# Mutating a minibinder against MsrB

The binding site on peptide methionine sulfoxide reductase MsrB poses a problem of mixed chemistry. It consists largely of loops, where aromatic side chains lie among arginines and exposed backbone groups. A binder has to cover the nonpolar surfaces while compensating the polar groups that it takes away from water.

Target sequence: MDKLEKSLDVWRELLSDERFRICRLGGTERAFSGEYYATSVPGVYHCACCDAPLFDSDAKYDAGCGWPSYFQPVAASALTSRDDYSHGMHRIEVLCARCDAHLGHVFPDGPPPTGLRYCINSASLRLKPRDEG

Starting binder, 82 residues: GTIEEIVLESENKKLEIYYNKKTKIVTFNLYDKDDEEGKDAIPFDIPPKELLEILNLDEDASDEERERRIRELGKRILEAAQ

A model of the two together, with the target as the first chain:
């Protein structure tokens, strides 16, 4: 997958203030404030910045942590990860592999089959519903 | 329900704590009281195993004991944030 690169100035013009703060500056939305933490609509969650597919609703589950949670991405190649030592914690940050949008974090306390919890900002996602009847 | 909300305040800060009794995940929103939209809020969660270590609790600790210790932890977080 080819990398998508844009300057921060371009991203600021393309994104809402909240999406820019989260996706490009690494912010986190307030727990329980986002659009998707309780959504059950079938579909594919795309990167809010570059529109790459990231998570399928079939992998979404209710972790009750205040953010949309998934036990796996649509493909291993959809995401990259790196260590995050902010706030006195060690966490693994996950990013959109195509445009480096900050998405959230992954934890080893998730359900089968992966045992992983991808805890993702709603602001980093745009749901494309599968059944648009 | 499943989620218990604990709200703590200091002179300038507000800390919202959500404890999920089903998953045992604890979620925090820490922000200044004058931050109306929470734009500078610091949200985070603590996974259950790490939380037990921080609280010095066993895996079979009751929700009541966990909630008491979570409130004590929240007070320390607020004091440190001043």
């Amino acid at each position: 997958m080819d990398k998508l690169e844009k300057s921060l100035d371009v991203w600021r013009e393309l994104l809402s203030d909240e999406r820019f703060r989260i996706c490009r500056l690494g912010g986190t939305e307030r727990a329980f404030s986002g659009e998707y933490y309780a959504t059950s609509v079938p579909g594919v969650y795309h990167c809010a910045c570059c529109d790459a597919p990231l998570f399928d609703s079939d992998a979404k589950y209710d972790a009750g942590c205040g953010w949309p949670s998934y036990f796996q991405p649509v493909a291993a190649s959809a995401l990259t990860s790196r260590d995050d030592y902010s706030h006195g914690m060690h966490r693994i940050e996950v990013l959109c592999a195509r445009c480096d949008a900050h998405l959230g974090h992954v934890f080893p306390d998730g359900p089968p089959p992966t045992g992983l919890r991808y805890c993702i900002n709603s602001a980093s996602l745009r749901l494309k519903p599968r059944d648009e009847g | 329900g499943t989620i218990e909300e604990i709200v703590l305040e200091s002179e300038n800060k507000k800390l919202e704590i959500y404890y999920n009794k089903k998953t045992k995940i604890v979620t925090f929103n820490l922000y200044d009281k004058d931050d109306e939209e929470g734009k500078d809020a610091i949200p985070f969660d603590i996974p259950p195993k790490e939380l037990l270590e921080i609280l010095n609790l066993d895996e079979d600790a009751s929700d009541e004991e966990r909630e008491r210790r979570i409130r004590e932890l929240g007070k320390r977080i607020l004091e440190a944030a001043q």

The binder meets the target mainly through its strands. Binder I3 and Y18 rest on target F32, binder T27 and N29 hydrogen-bond to the backbone of target C65 and A31, and binder residues 41 to 48 run past target R30, W67, H87, M89, F107, D109 and R117.

All structures and binding effects here are model predictions, and experiments might show otherwise. Each trial mutates the template, meaning the best design so far, and is compared with it.

## Trial 1: D45V

Following D45V, the binder is predicted to bind less tightly. Binder D45, on strand 4, lies against target W67 and F107 and forms a salt bridge with target R117. Valine could suit the aromatic rings but offers the arginine no polar partner, which may be the cost. The variant has no reliably modelled placement, and the template stays.

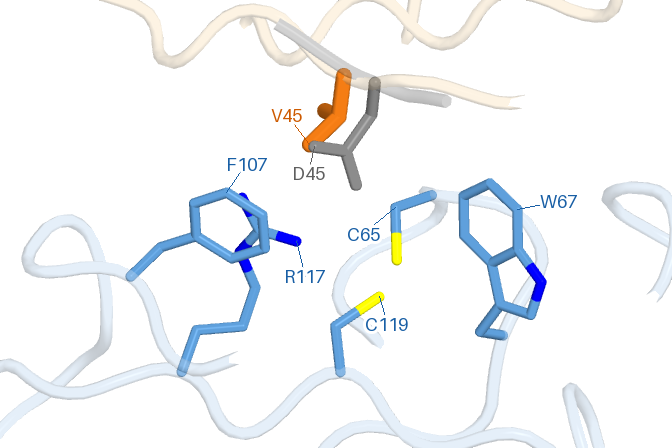
D45V near target W67, F107 and R117, with the old side chain gray, the new one orange and target residues blue, as in all close-ups. Only one of the repeated predictions is pictured each time, with dashes for its possible hydrogen bonds; the text goes by what most predictions agree on, which may be fewer bonds.

## Trial 2: I25E/K39I

Should I25E/K39I be adopted, the target is expected to be held more weakly. Binder I25, on strand 3, touches target C65 and R117, while binder K39, in a loop, only grazes target R21. The variant's position on the target is uncertain. Putting a charge in place of the nonpolar I25 may be unfavorable even near an arginine, but the two mutations cannot be separated. Neither is kept.

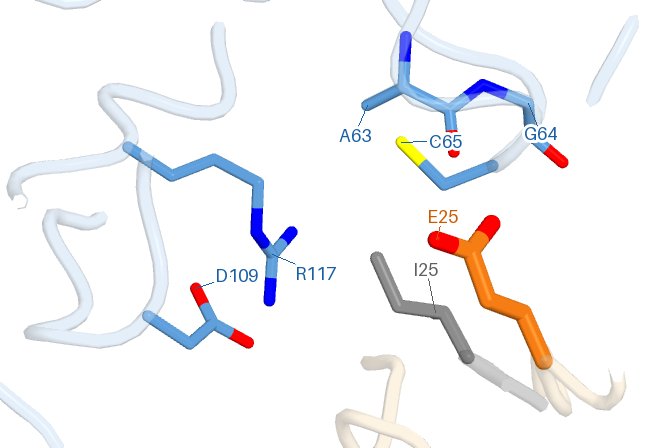
I25E near target C65, D109 and R117.

## Trial 3: D45N

The D45N variant gives a predicted gain in affinity. Binder N45 keeps the contacts with target W67 and F107, and a hydrogen bond to target R117 replaces the salt bridge. A neutral amide is cheaper to strip of water than a carboxylate, so it plausibly sits better beside the rings while still serving the arginine, as valine cannot. D45N enters the template.

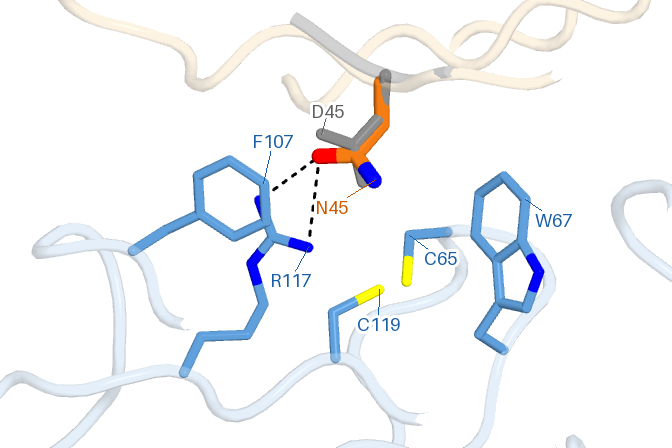
D45N among target W67, F107 and R117.

## Trial 4: I3L/N29H

I3L/N29H is a probable impairment to predicted binding. Binder L3, on strand 1, still touches target F32. Binder H29, on strand 3, keeps asparagine's contacts with target R30 and A31, including the hydrogen bond to the A31 backbone. Elsewhere, binder T27 stops packing against target C65, and binder P43 leaves target R30. Either mutation could be shifting the fit, and both are dropped.

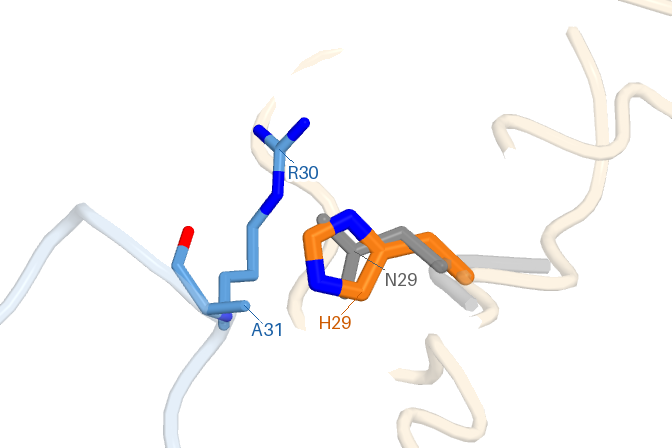
N29H beside target R30 and A31.

## Trial 5: P43S

For binding to the target, P43S is predicted to be beneficial. Binder P43, on strand 4, touches target T28, R30 and W67. Serine keeps only W67, while binder T27 gains a contact with target F32. Proline restricts the backbone and lacks an amide hydrogen, so replacing it with a small residue may let the strand settle more comfortably. The template now carries P43S/D45N.

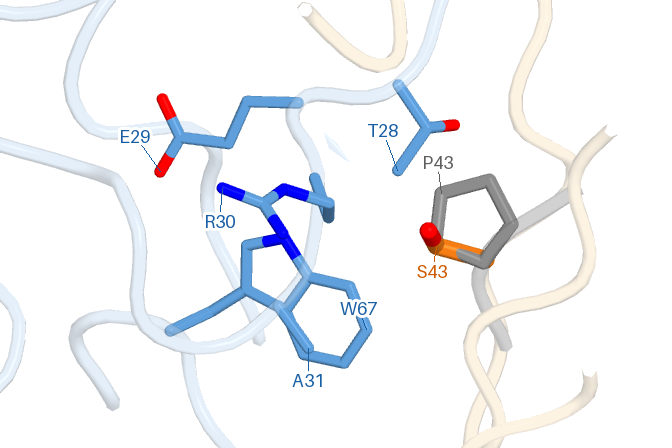
P43S near target T28, R30 and W67.

## Trial 6: F44L

F44L weakens predicted binding. Binder F44, on strand 4, rests against target M89, and leucine reaches both M89 and target H87. However, binder T23 loses its packing and backbone hydrogen bond with target A63, and binder T27 loses target F32. The flat ring, a good partner for methionine sulfur, may help position the rest of the interface. F44 stays.

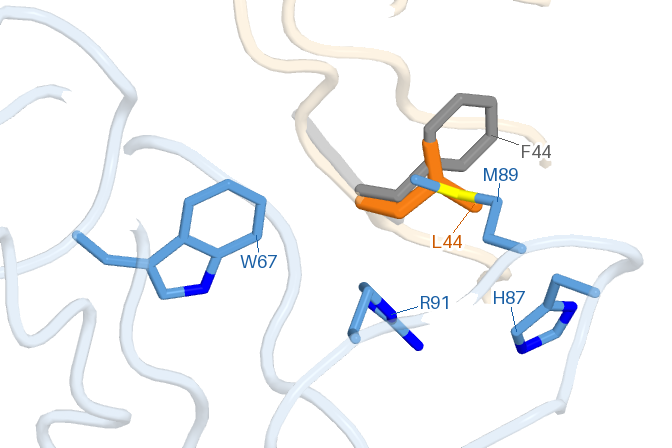
F44L near target H87 and M89.

## Trial 7: T23F/S43Y

Following T23F/S43Y, the binder is expected to bind far less tightly. In the template, binder loop residue T23 hydrogen-bonds to the backbone of target A63, and binder S43 sits against target W67. No dependable arrangement emerges for the variant. Phenylalanine lacks the threonine hydroxyl and tyrosine may crowd W67, so either could be responsible. The template is unchanged.

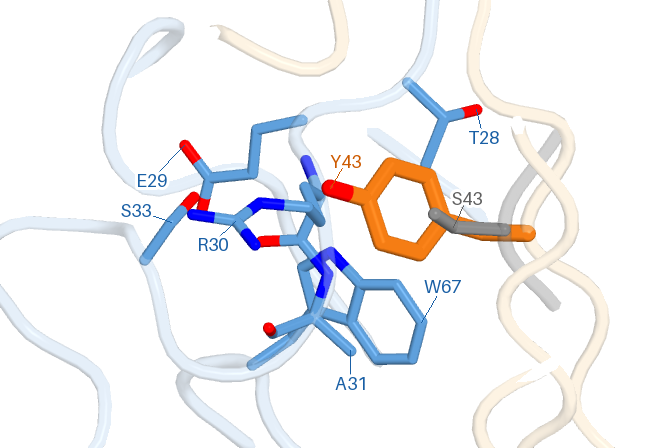
S43Y laid onto the template's pose, near target T28, R30 and W67.

## Trial 8: I25V

Should I25V be adopted, the modelled hold on the target is weaker. Both isoleucine and valine at binder position 25 touch target R117, so the contacts do not explain the difference. With one carbon fewer, valine may simply cover less of the arginine's side chain. I25 is retained.

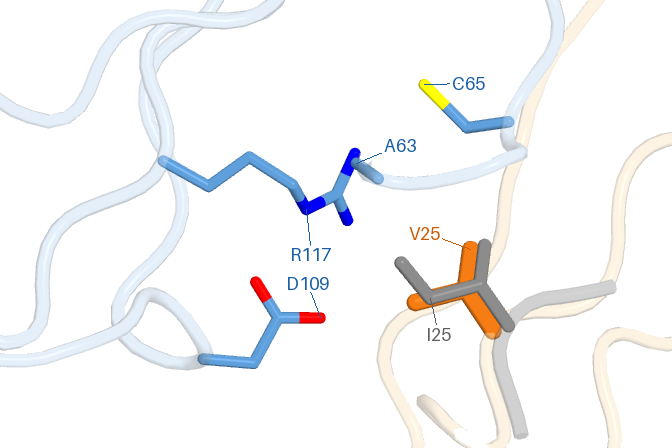
I25V near target C65 and R117.

## Trial 9: L57P

The L57P variant shows a predicted loss of affinity. Binder position 57 lies in a loop and makes no lasting contact with the target as either residue. Any effect is presumably indirect, perhaps through proline's restriction of the binder's backbone. L57 stays.

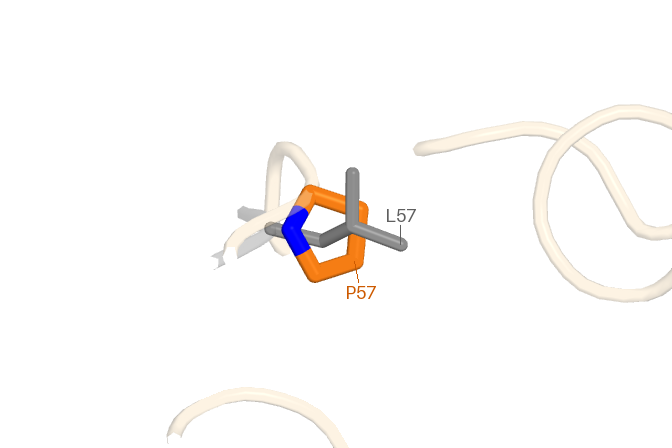
L57P, with no target residue close enough to be drawn.

## Trial 10: N45D

N45D is a probable setback for computed binding. Binder D45 regains the salt bridge with target R117 and still touches target W67 and F107, but binder T27 loses target F32 and binder P47 loses target D109. This reversal agrees with trial 3, now with serine at binder position 43: the salt bridge apparently does not repay placing a charge beside the rings. N45 remains.

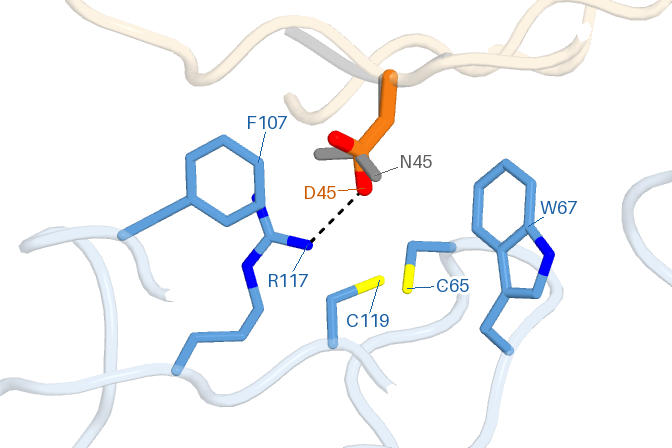
N45D among target W67, F107 and R117.

## Trial 11: T27F

For binding to the target, T27F is predicted to be very harmful. Binder T27, on strand 3, touches target F32, C65 and W67 and hydrogen-bonds to the C65 backbone. Phenylalanine keeps the packing and adds target A31, but the hydrogen bond is gone.

Binder S43 picks up target T28, while binder T23 loses its hold on target A63 and binder N29 stops packing against A31. The ring seems to displace its neighbors as well as removing a useful hydroxyl. The template keeps T27.

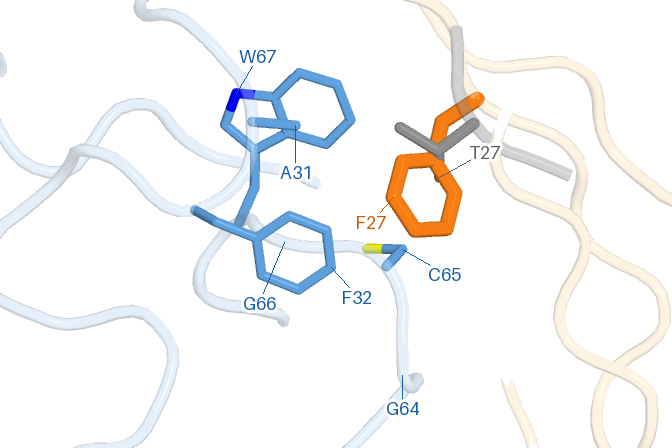
T27F among target A31, F32, C65 and W67.

## Trial 12: N29K

N29K greatly weakens predicted binding. Binder N29 lies against target R30 and A31 and hydrogen-bonds to the A31 backbone. The lysine variant cannot be placed with confidence. A long, positive side chain is plausibly a poor substitute for a compact amide here, especially next to an arginine. N29 stays.

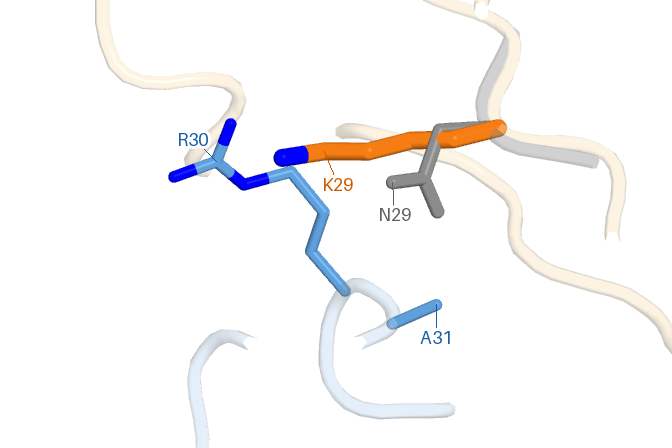
N29K laid onto the template's pose, beside target R30 and A31.

## Trial 13: N20R/T27W

Following N20R/T27W, the binder is predicted to bind much less tightly. Binder N20, on strand 2, only brushes target A63 and G64, while binder T27 holds the backbone of target C65. The variant's binding geometry is unresolved. The result with T27F suggests that tryptophan is too bulky, although the arginine may also contribute. Both are discarded.

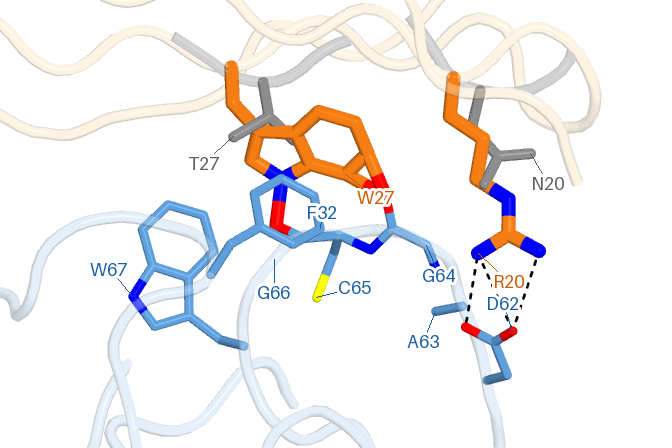
N20R/T27W near target F32, A63, G64, C65 and W67.

## Trial 14: N29E/P48S

Should N29E/P48S be adopted, the target is expected to be held far more weakly. Binder P48, in helix 1, rests on target D109, and binder N29 engages the backbone of target A31. No trustworthy complex is obtained for the variant. Glutamate might pair with target R30, but it cannot donate a hydrogen bond as the amide can. The share due to P48S is unknown, and the template stands.

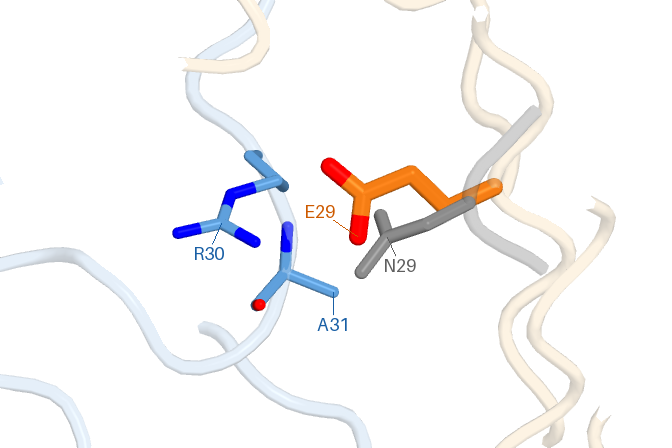
N29E laid onto the template's pose, beside target R30 and A31.

## Trial 15: F44I

The F44I variant brings a predicted drop in affinity. Binder I44 still touches target M89, but binder T27 loses target F32, as it does with F44L. Both aliphatic replacements fall short, which suggests that the ring's shape or aromatic character matters beyond simple hydrophobicity. F44 is kept.

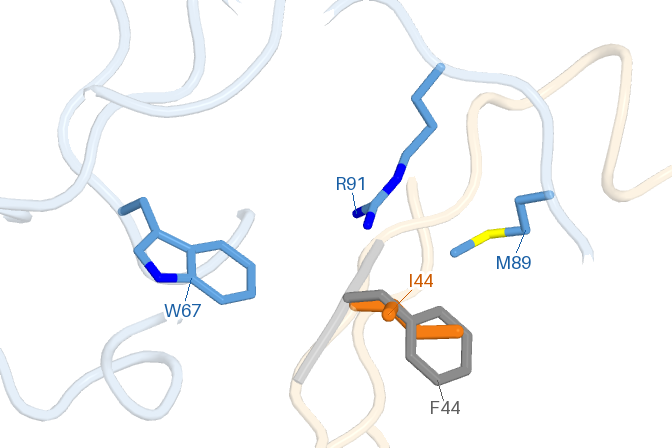
F44I near target W67, M89 and R91.

## Trial 16: Y18F/T27S

Y18F/T27S is a probable improvement in predicted binding. Binder F18, on strand 2, keeps tyrosine's contact with target F32. Binder S27 preserves the hydrogen bond to the backbone of target C65 and the contact with target W67, but no longer packs against F32 or C65.

Losing the tyrosine hydroxyl may suit the nonpolar F32 surface, and losing the threonine methyl may ease a tight fit. Neither mutation is tested alone, so the credit belongs to the pair. Both join the template.

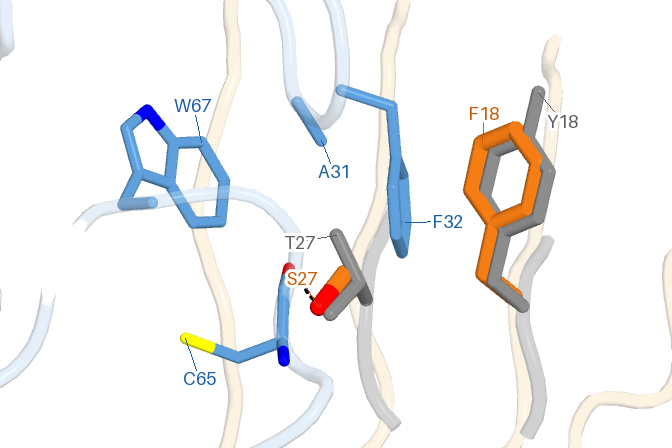
Y18F/T27S near target F32, C65 and W67.

## Trial 17: T23R/D58P

For binding to the target, T23R/D58P is predicted to make little difference. Binder R23 gives up threonine's packing and hydrogen bond with target A63, instead touching target Y61 and hydrogen-bonding to the backbone of target D62. One backbone attachment may be compensating for the other. Binder loop position 58 stays clear of sustained target contact. With no clear gain, neither mutation is carried forward.

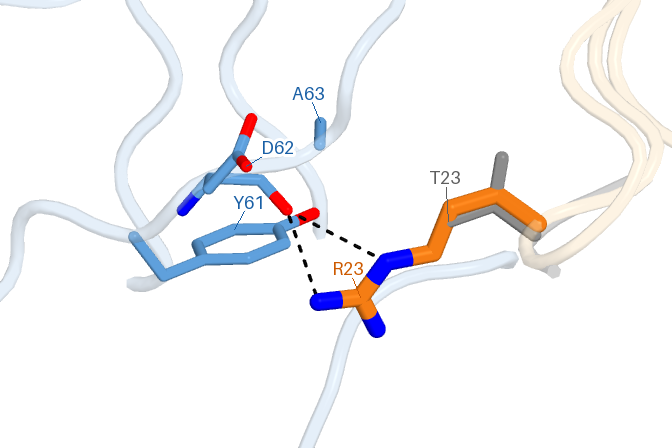
T23R near target Y61, D62 and A63.

## Trial 18: N45Q/P47G

N45Q/P47G sharply weakens predicted binding. Binder Q45 retains target W67, F107 and the hydrogen bond to R117, and also reaches target C119. In the following binder loop, P47 rests on target F107 and D109, whereas glycine only skims D109. The lost packing and added flexibility offer a likely explanation, but the longer glutamine could also fit poorly. Both are dropped.

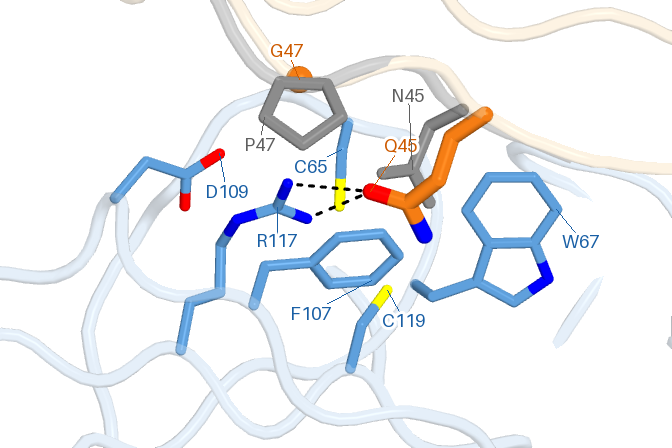
N45Q/P47G near target W67, F107, D109, R117 and C119.

## The resulting design

The best design overall carries Y18F/T27S/P43S/D45N. Its predicted binding is far better than that of the starting binder, and its interface is modelled with confidence.

Final sequence: GTIEEIVLESENKKLEIFYNKKTKIVSFNLYDKDDEEGKDAISFNIPPKELLEILNLDEDASDEERERRIRELGKRILEAAQ

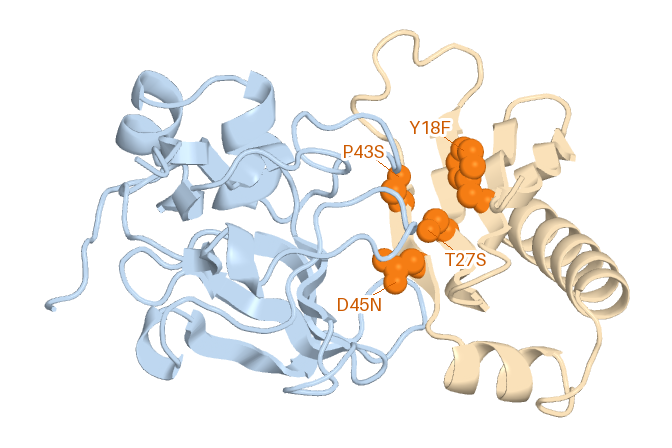
The whole final complex, with the target pale blue, the binder pale orange and the side chains that differ from the start as orange spheres.

## What this target wants from a binder

Around target W67, the predictions favor compact, neutral, polar side chains. Binder position 27 does well with a small hydroxyl residue that bonds to the backbone of target C65, and position 43 with serine in place of proline. Position 45 prefers asparagine, which fits against target W67 and F107 while hydrogen-bonding to R117. Asparagine is also favored at binder position 29, against the backbone of target A31. Binder position 23 appears more accommodating, since threonine and arginine each find a target backbone partner.

Nonpolar packing supports these hydrogen bonds in the models. Binder I3 and F18 cover target F32, binder I25 meets target C65 and R117, and binder P47 and P48 lie along the target loop bearing D109. Against target M89, binder position 44 is better served by phenylalanine than by leucine or isoleucine.

The predictions argue against a large ring at binder position 27, lysine at 29, aspartate or valine at 45, a shorter side chain at 25 and proline at 57. Glutamate at 25 or 29, tyrosine at 43 and glycine at 47 are also suspect, though each appears only alongside another mutation. An added contact or salt bridge does not by itself improve predicted binding, particularly when hydrogen bonds or packing are lost elsewhere.